Fitting a minibinder to the loops of a galectin

The chemical problem at this site was how to grip a surface made almost entirely of loops. Much of it is glycine, alanine and proline, interspersed with a few larger side chains, so a binder has to satisfy polar backbone groups and cover nonpolar surface within the same small area. The target was a galectin from Cyanophyceae, possibly a single domain of the protein, and the binder had 71 residues. All structures and binding outcomes here were computed, and none was measured experimentally.

Target sequence: MADQWIEIAGTVQPGHQVASGAAADNPYPTGTIALQIPYFQALGLDLTAYFAGTLNISIAPHQFQLIHPQYRFEQVHWTNQHPPENFSFSACHVIFDSIRYGAWIYYPDPSTKQTHFQTTSTLEILAPPIRGIAYGDRLTLEINASEVNIY

Starting binder: MKIYKKIGVEVDGIIVQAKDDELWIMRNGKMYIYDKEELKKIKDNEELIELQEKAKKIAEENGLEVEEIEI

A model of the two together, with the target as the first chain:
């Protein structure tokens, strides 16, 4: 299967914003990604060079669906405080201020996520730190259409 | 100033992380990166020193590995 890179415009949104008005009820607001990274590393995905927080990037009015993510990890037991979760990852790029950063779509599967507040128009992106990126900024995502359906 | 590697923790709404002699801070919706040279210019910044010490404490309380580097 050949990679099929497409570009889509995105807008950086606050990490605390919750679609559908549901309250943020994350028992681990501090260090959630940092706690998960060793588990993903043990499963073959090394995210230690990345900022341990997601960029929430709206691609509205478009929506996305993962169809063939590069990684699909099932039943990851990263915490004892709730049931194991499934996670999918699709490689992507963030283009900001003419710099292209290698990144990942981070997708906790809704069927096992402790919350279900994600919208299908907001991507969670794990990227290296991007100097000066801020809420409200516009950027370009390069997404692999062979792994992710944009509609 | 001391920086603490391998943490990515939130202190009072600020996400603090360090890697490869850089300090990475997400604060008030904006990403700041202080490389080694920038850290030398602000080495006496009391707010950043306190933030790093709080971040270290939180990381240790949550079982995250922490490695200290003096700048």
């Amino acid at each position: 299967m050949a990679d099929q890179w497409i570009e889509i415009a995105g807008t950086v949104q606050p990490g605390h914003q919750v679609a559908s008005g549901a309250a943020a009820d994350n028992p681990y607001p501090t260090g959630t990604i940092a706690l998960q990274i060793p588990y993903f590393q043990a499963l073959g995905l090394d995210l230690t060079a990345y900022f341990a927080g997601t960029l929430n990037i709206s691609i509205a009015p478009h929506q996305f669906q993962l169809i063939h993510p590069q990684y699909r990890f099932e039943q990851v037991h990263w915490t004892n405080q709730h049931p194991p979760e499934n996670f999918s990852f699709s490689a992507c790029h963030v283009i900001f201020d003419s710099i292209r950063y290698g990144a990942w779509i981070y997708y906790p599967d809704p069927s096992t996520k402790q919350t279900h507040f994600q919208t299908t128009s907001t991507l969670e992106i794990l990227a290296p730190p991007i100097r000066g990126i801020a809420y409200g900024d516009r950027l370009t995502l390069e997404i692999n259409a062979s792994e992710v359906n944009i509609y | 100033m001391k920086i603490y590697k391998k943490i990515g923790v939130e202190v009072d709404g600020i996400i603090v992380q360090a890697k490869d002699d850089e300090l990475w801070i997400m604060r008030n919706g904006k990403m700041y990166i202080y490389d080694k040279e920038e850290l030398k210019k602000i080495k006496d910044n009391e707010e950043l020193i306190e933030l790093q010490e709080k971040a270290k404490k939180i990381a240790e309380e949550n079982g995250l590995e922490v490695e200290e580097i003096e700048i």

In the starting model, the binder's Ile15, Gln17, Trp24, Met26 and Met31 surrounded the target's Phe51. The binder's fifth strand and the loop before it ran along target residues Pro129 to Tyr135, making backbone hydrogen bonds. Each mutant carried replacements in the binder and was compared with the running best, initially this design.

Gly29Asp + Glu38Leu came out behind in the prediction. In the loop before the fifth strand, Asp29 kept glycine's backbone hydrogen bond to the target's Tyr135 and added packing against it. In the first helix, Leu38 gave up a salt bridge to the target's Arg131. This mutant alone could not show which replacement was responsible.

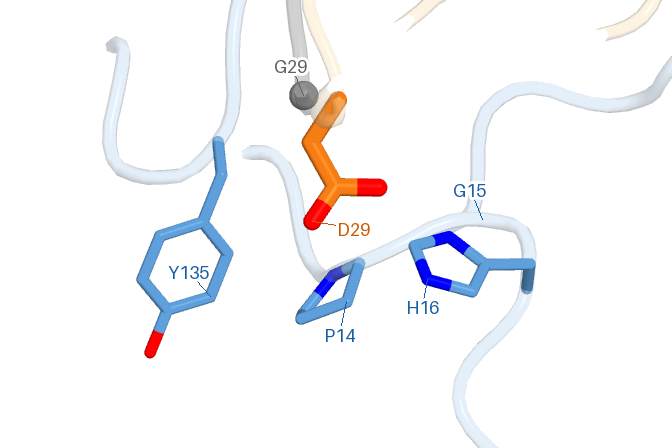
Gly29Asp near the target's His16 and Tyr135, with the old side chain gray, the new one orange and target residues blue. The close-ups each come from a single predicted structure, whose polar contacts are dashed; some don't hold up in repeat predictions, and the text doesn't count them.

Glu10Asp left predicted affinity about the same. On the second strand, glutamate had only grazed the target's Pro29, Thr30 and Gly31. The shorter aspartate kept the charge and rested against Thr30, to no evident benefit.

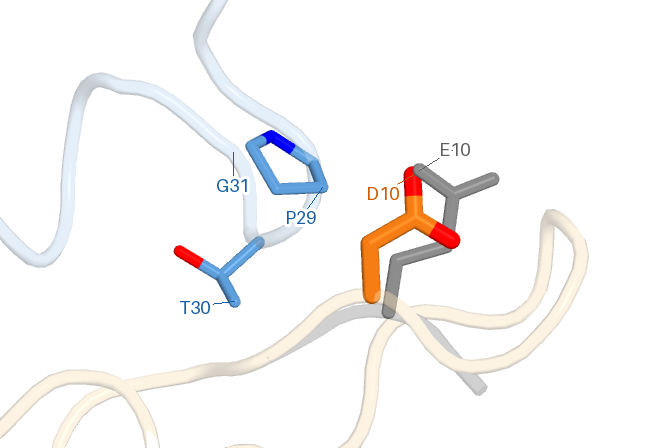
Glu10Asp beside the target's Pro29, Thr30 and Gly31.

Glu10Leu + Glu38Gln also finished level in the prediction. Leu10 made a backbone hydrogen bond to the target's Pro29, and the binder's Ile7 picked up the target's Ile37. Neutral Gln38 only brushed Arg131, so the salt bridge was either dispensable or offset by those gains.

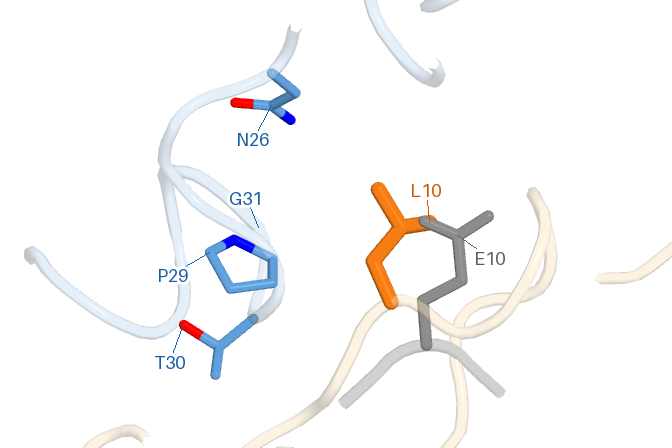
Glu10Leu with the target's Asn26, Pro29, Thr30 and Gly31.

With Ile15Leu + Glu38Ile, predicted affinity again hardly moved. Leucine on the third strand lay against the target's Phe51 as its isomer had, while Ile38 made no lasting contact. The salt bridge seemed to matter little, as is common for exposed charge pairs, which cast suspicion on Asp29 in the first mutant.

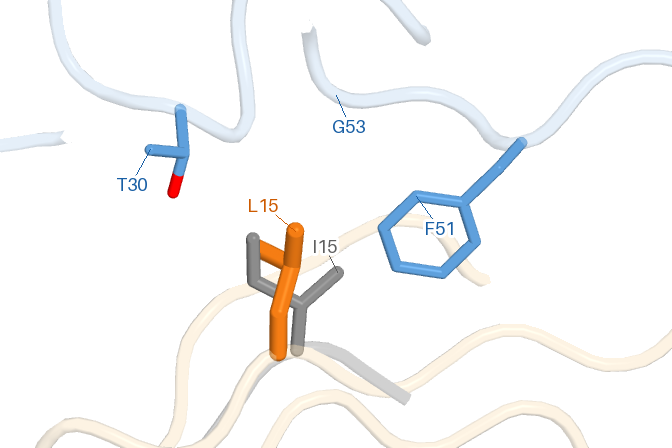
Ile15Leu near the target's Thr30, Phe51 and Gly53.

Gly8Lys + Ile15Ser came out ahead in the prediction and became the running best. Where the loop glycine had scarcely reached the target, Lys8 packed against its Thr30 and Ala52 and hydrogen bonded to their backbones. Lysine suits such a surface, with a nonpolar stem and a tip that can donate to carbonyls. Ser15 touched the target's Phe51 more lightly than isoleucine had. Elsewhere, the binder's Glu10 gained a backbone hydrogen bond to the target's Pro29, and the binder's Met26 shifted from Phe51 to Tyr135. The gain belonged to the pair.

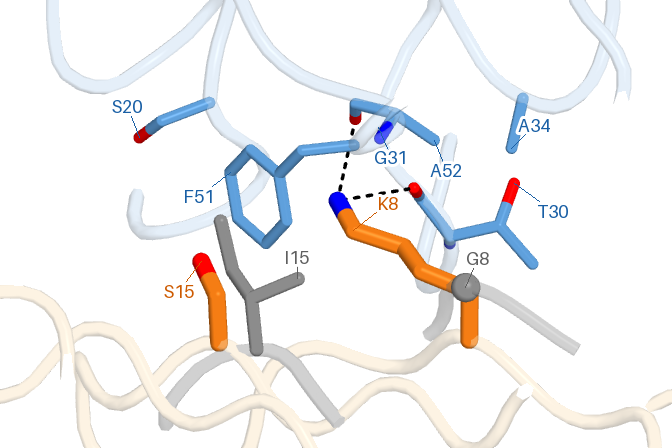
Gly8Lys and Ile15Ser among the target's Ser20, Thr30, Phe51 and Ala52.

For Ile33Glu, predicted affinity was far lower. On the fifth strand, isoleucine had packed against the target's Pro129 and Arg131, with a backbone hydrogen bond to the latter. Glutamate kept only the proline contact and formed no salt bridge. The position probably needed a nonpolar side chain, or one whose β-branching favors an extended strand.

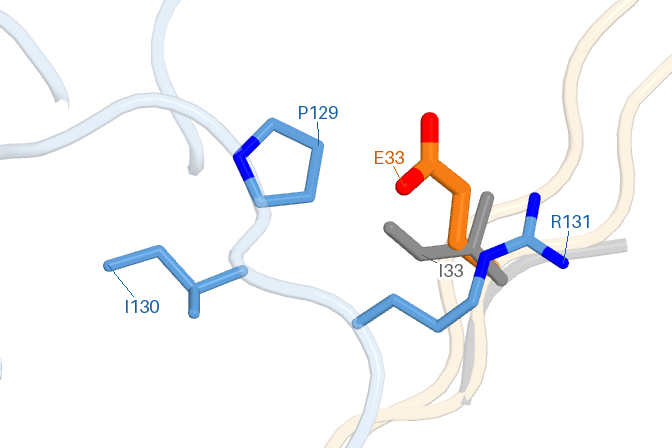
Ile33Glu against the target's Pro129, Ile130 and Arg131.

Met26Leu + Ile33Val raised predicted affinity, and both were carried forward. On the fourth strand, Leu26 packed on the target's Phe51, which methionine had left for Tyr135. Val33, still nonpolar and β-branched, preserved isoleucine's contacts. Renewed cover of the phenyl ring was a plausible cause, though neither replacement was tried alone.

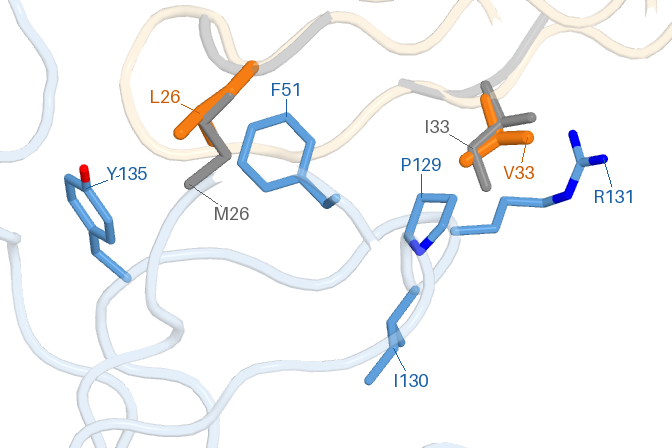
Ile33Val and Met26Leu with the target's Phe51, Pro129, Arg131 and Tyr135.

Ile7Thr moved ahead in the prediction and was kept. The loop isoleucine had made no consistent contact, whereas the smaller threonine settled against the target's helical Ala34. The binder's Lys8 traded its hydrogen bond to Ala52 for packing on Phe51, and the binder's Lys19 packed on the target's Thr48 and Ala49. The benefit may have come from reseating the loop.

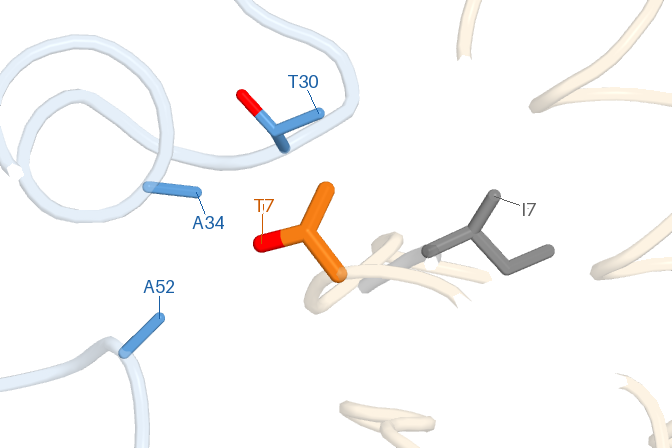
Ile7Thr near the target's Thr30, Ala34 and Ala52.

Lys8Gly fell far behind in the prediction. Returning to glycine removed the hydrogen bond to the target's Thr30 and the packing on its Phe51 and Ala52. The binder's Ser15 also lost Phe51, and its Gln17 gained packing on Ala52 but lost a hydrogen bond to the target's Tyr50. This isolated the lysine's value and suggested that it steadied its neighbors.

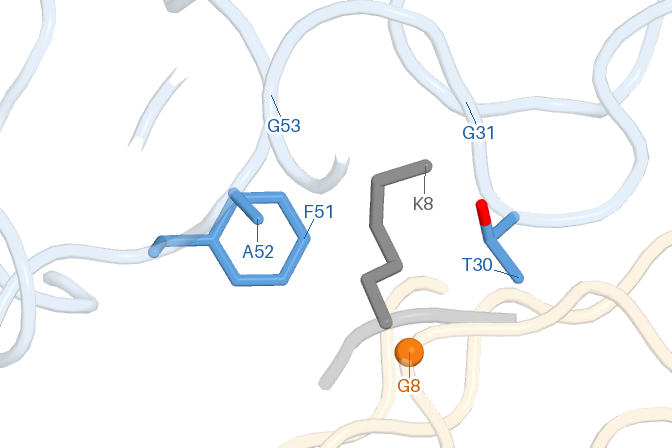
Lys8Gly beside the target's Thr30, Phe51 and Ala52.

Gly13Phe + Gln17Ile gave much lower predicted affinity, and the binder could not be placed reliably. Gln17, on the third strand, had packed on the target's Phe51 and hydrogen bonded to the backbone of Tyr50 and Ala52, which an isoleucine side chain cannot do. Gly13 had made no regular contact, but phenylalanine might have strained its loop. Either could have been responsible.

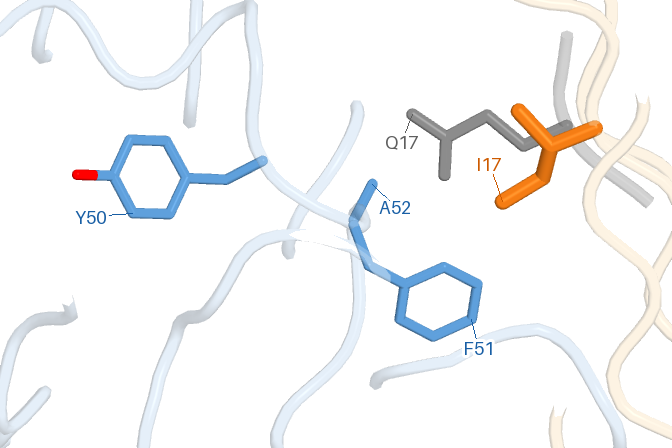
Gln17Ile with the target's Tyr50, Phe51 and Ala52.

Lys30Arg + Glu38Ala made no real difference to predicted affinity. On the fifth strand, arginine retained lysine's packing on the target's Gly132 and Ala134 and added a hydrogen bond to the Gly132 backbone. Ala38 abandoned the salt bridge, once more without a net cost.

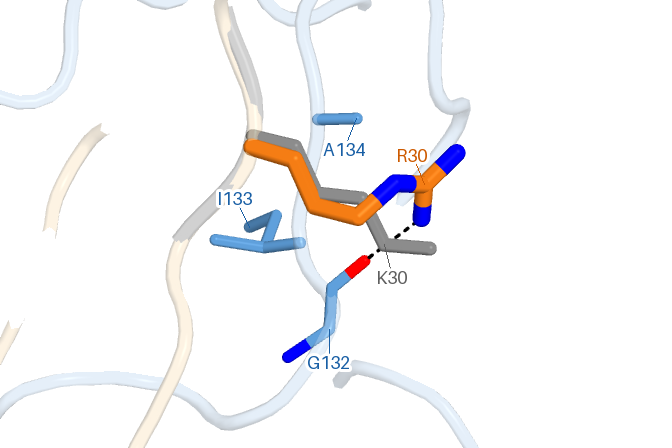
Lys30Arg along the target's Gly132, Ile133 and Ala134.

Predicted affinity dropped sharply with Gln17Thr + Trp24Val, and the binder adopted a different pose. The broad indole of Trp24, on the fourth strand, had lain against the target's Tyr50, Phe51 and Pro129. Neither Val24 nor Thr17 held any lasting contact. Both were probably too short to do their predecessors' work, though their separate costs were unknown.

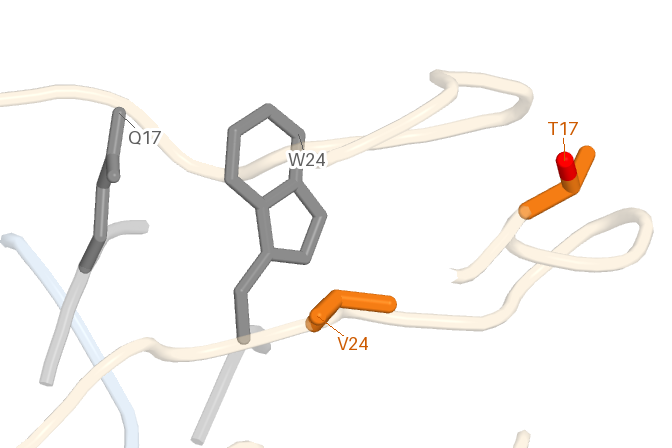
Trp24Val and Gln17Thr, with the earlier binder superimposed on the mutant's pose and no target residue near enough to draw.

Lys19Ser had higher predicted affinity and became the running best. The loop lysine had rested on the target's Thr48 and Ala49, while serine made no persistent contact. The contacts did not explain the gain.

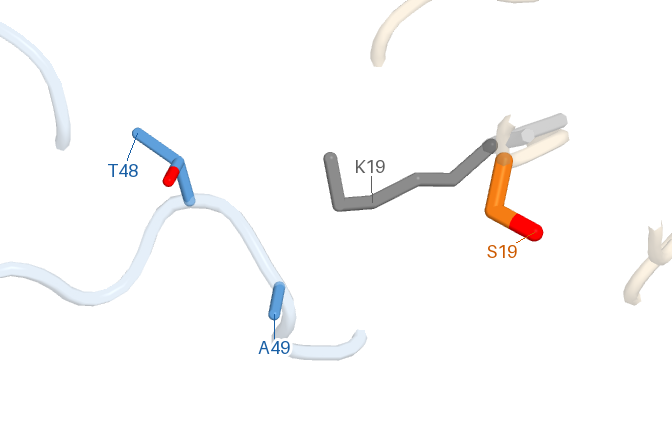
Lys19Ser near the target's Thr48 and Ala49.

Lys30Ile was roughly tied with the running best in the prediction. Isoleucine only skimmed the target's Gly132 to Ala134, where lysine had packed. With arginine also tolerated, this side chain appeared to contribute little.

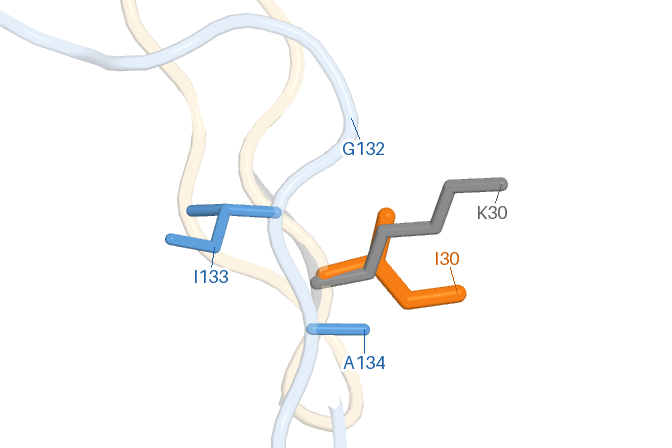
Lys30Ile beside the target's Gly132, Ile133 and Ala134.

Lys8Gly, now in the Ser19 background, came out far behind in the prediction. The lysine's contacts again vanished, along with the binder's Ser15 packing on Phe51 and its Gln17 hydrogen bond to Tyr50. This time the binder's Thr7 also left the target's Ala34, reinforcing the idea that Lys8 organized this region.

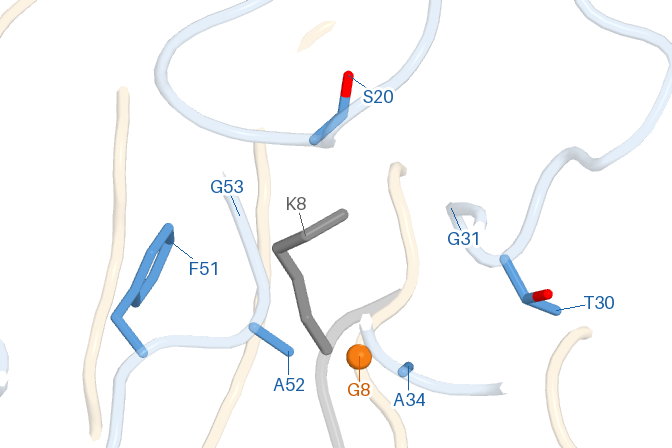
Lys8Gly among the target's Thr30, Gly31, Ala34, Phe51 and Ala52.

Glu10Lys lowered predicted affinity greatly. Lysine kept the backbone hydrogen bond to the target's Pro29 and the packing on Gly21, and added a hydrogen bond to the backbone of the target's Ser20. However, packing on Pro29 was lost, as was the binder's Ser15 contact with Phe51. Since aspartate and leucine had been tolerated in an earlier background, the positive charge may have been the problem, perhaps by disturbing nearby Lys8.

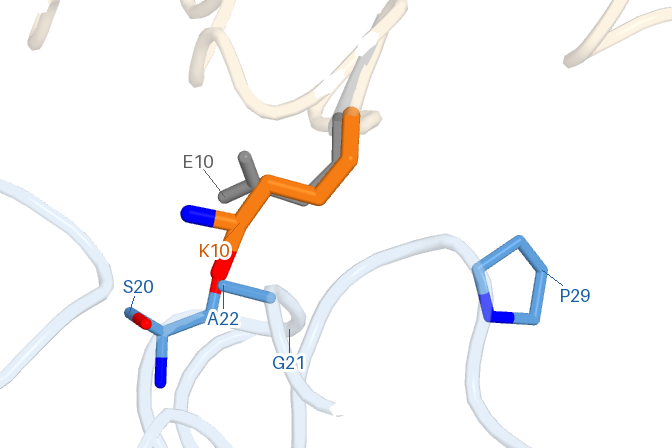
Glu10Lys with the target's Ser20, Gly21, Ala22 and Pro29.

The best design overall carried Ile7Thr + Gly8Lys + Ile15Ser + Lys19Ser + Met26Leu + Ile33Val. Its predicted affinity was far higher than that of the starting binder, and its interface was modelled with confidence.

Final binder: MKIYKKTKVEVDGISVQASDDELWILRNGKMYVYDKEELKKIKDNEELIELQEKAKKIAEENGLEVEEIEI

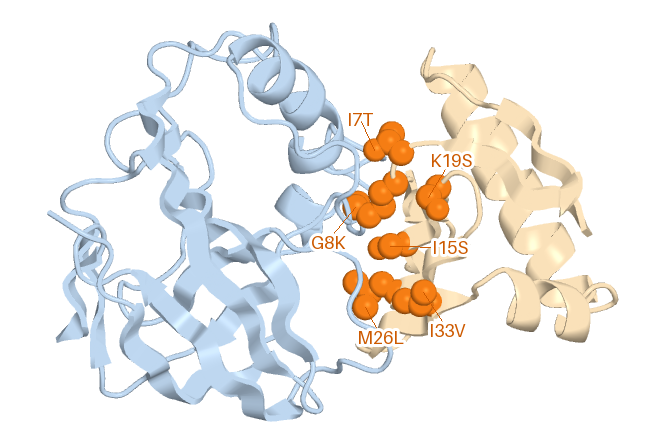
The whole final complex, with the target pale blue, the binder pale orange and side chains that differ from the start as orange spheres.

The predictions favored a binder that enclosed the target's Phe51 and satisfied the loop backbone around it. On the binder, the clearest requirement was Lys8, long enough to pack on the ring and hydrogen bond to the target's Thr30, with a small threonine beside it at position 7. The amide of Gln17, the aromatic face of Trp24 and the nonpolar Leu26 and Met31 completed the enclosure, although none was tested singly. Backbone hydrogen bonds from binder positions 29, 31 and 33 held the target's Arg131 to Tyr135 stretch, with valine or isoleucine preferred at 33. Serine served at 15 and was favored over lysine at 19, while positions 30 and 38 were permissive.

The predictions argued against glycine at binder position 8, lysine at 10, glutamate at 33, shortening 17 and 24 together, and pairing Phe13 with Ile17. More tentatively, they disfavored aspartate at 29. An added hydrogen bond or a retained salt bridge was not in itself a sign of higher predicted affinity.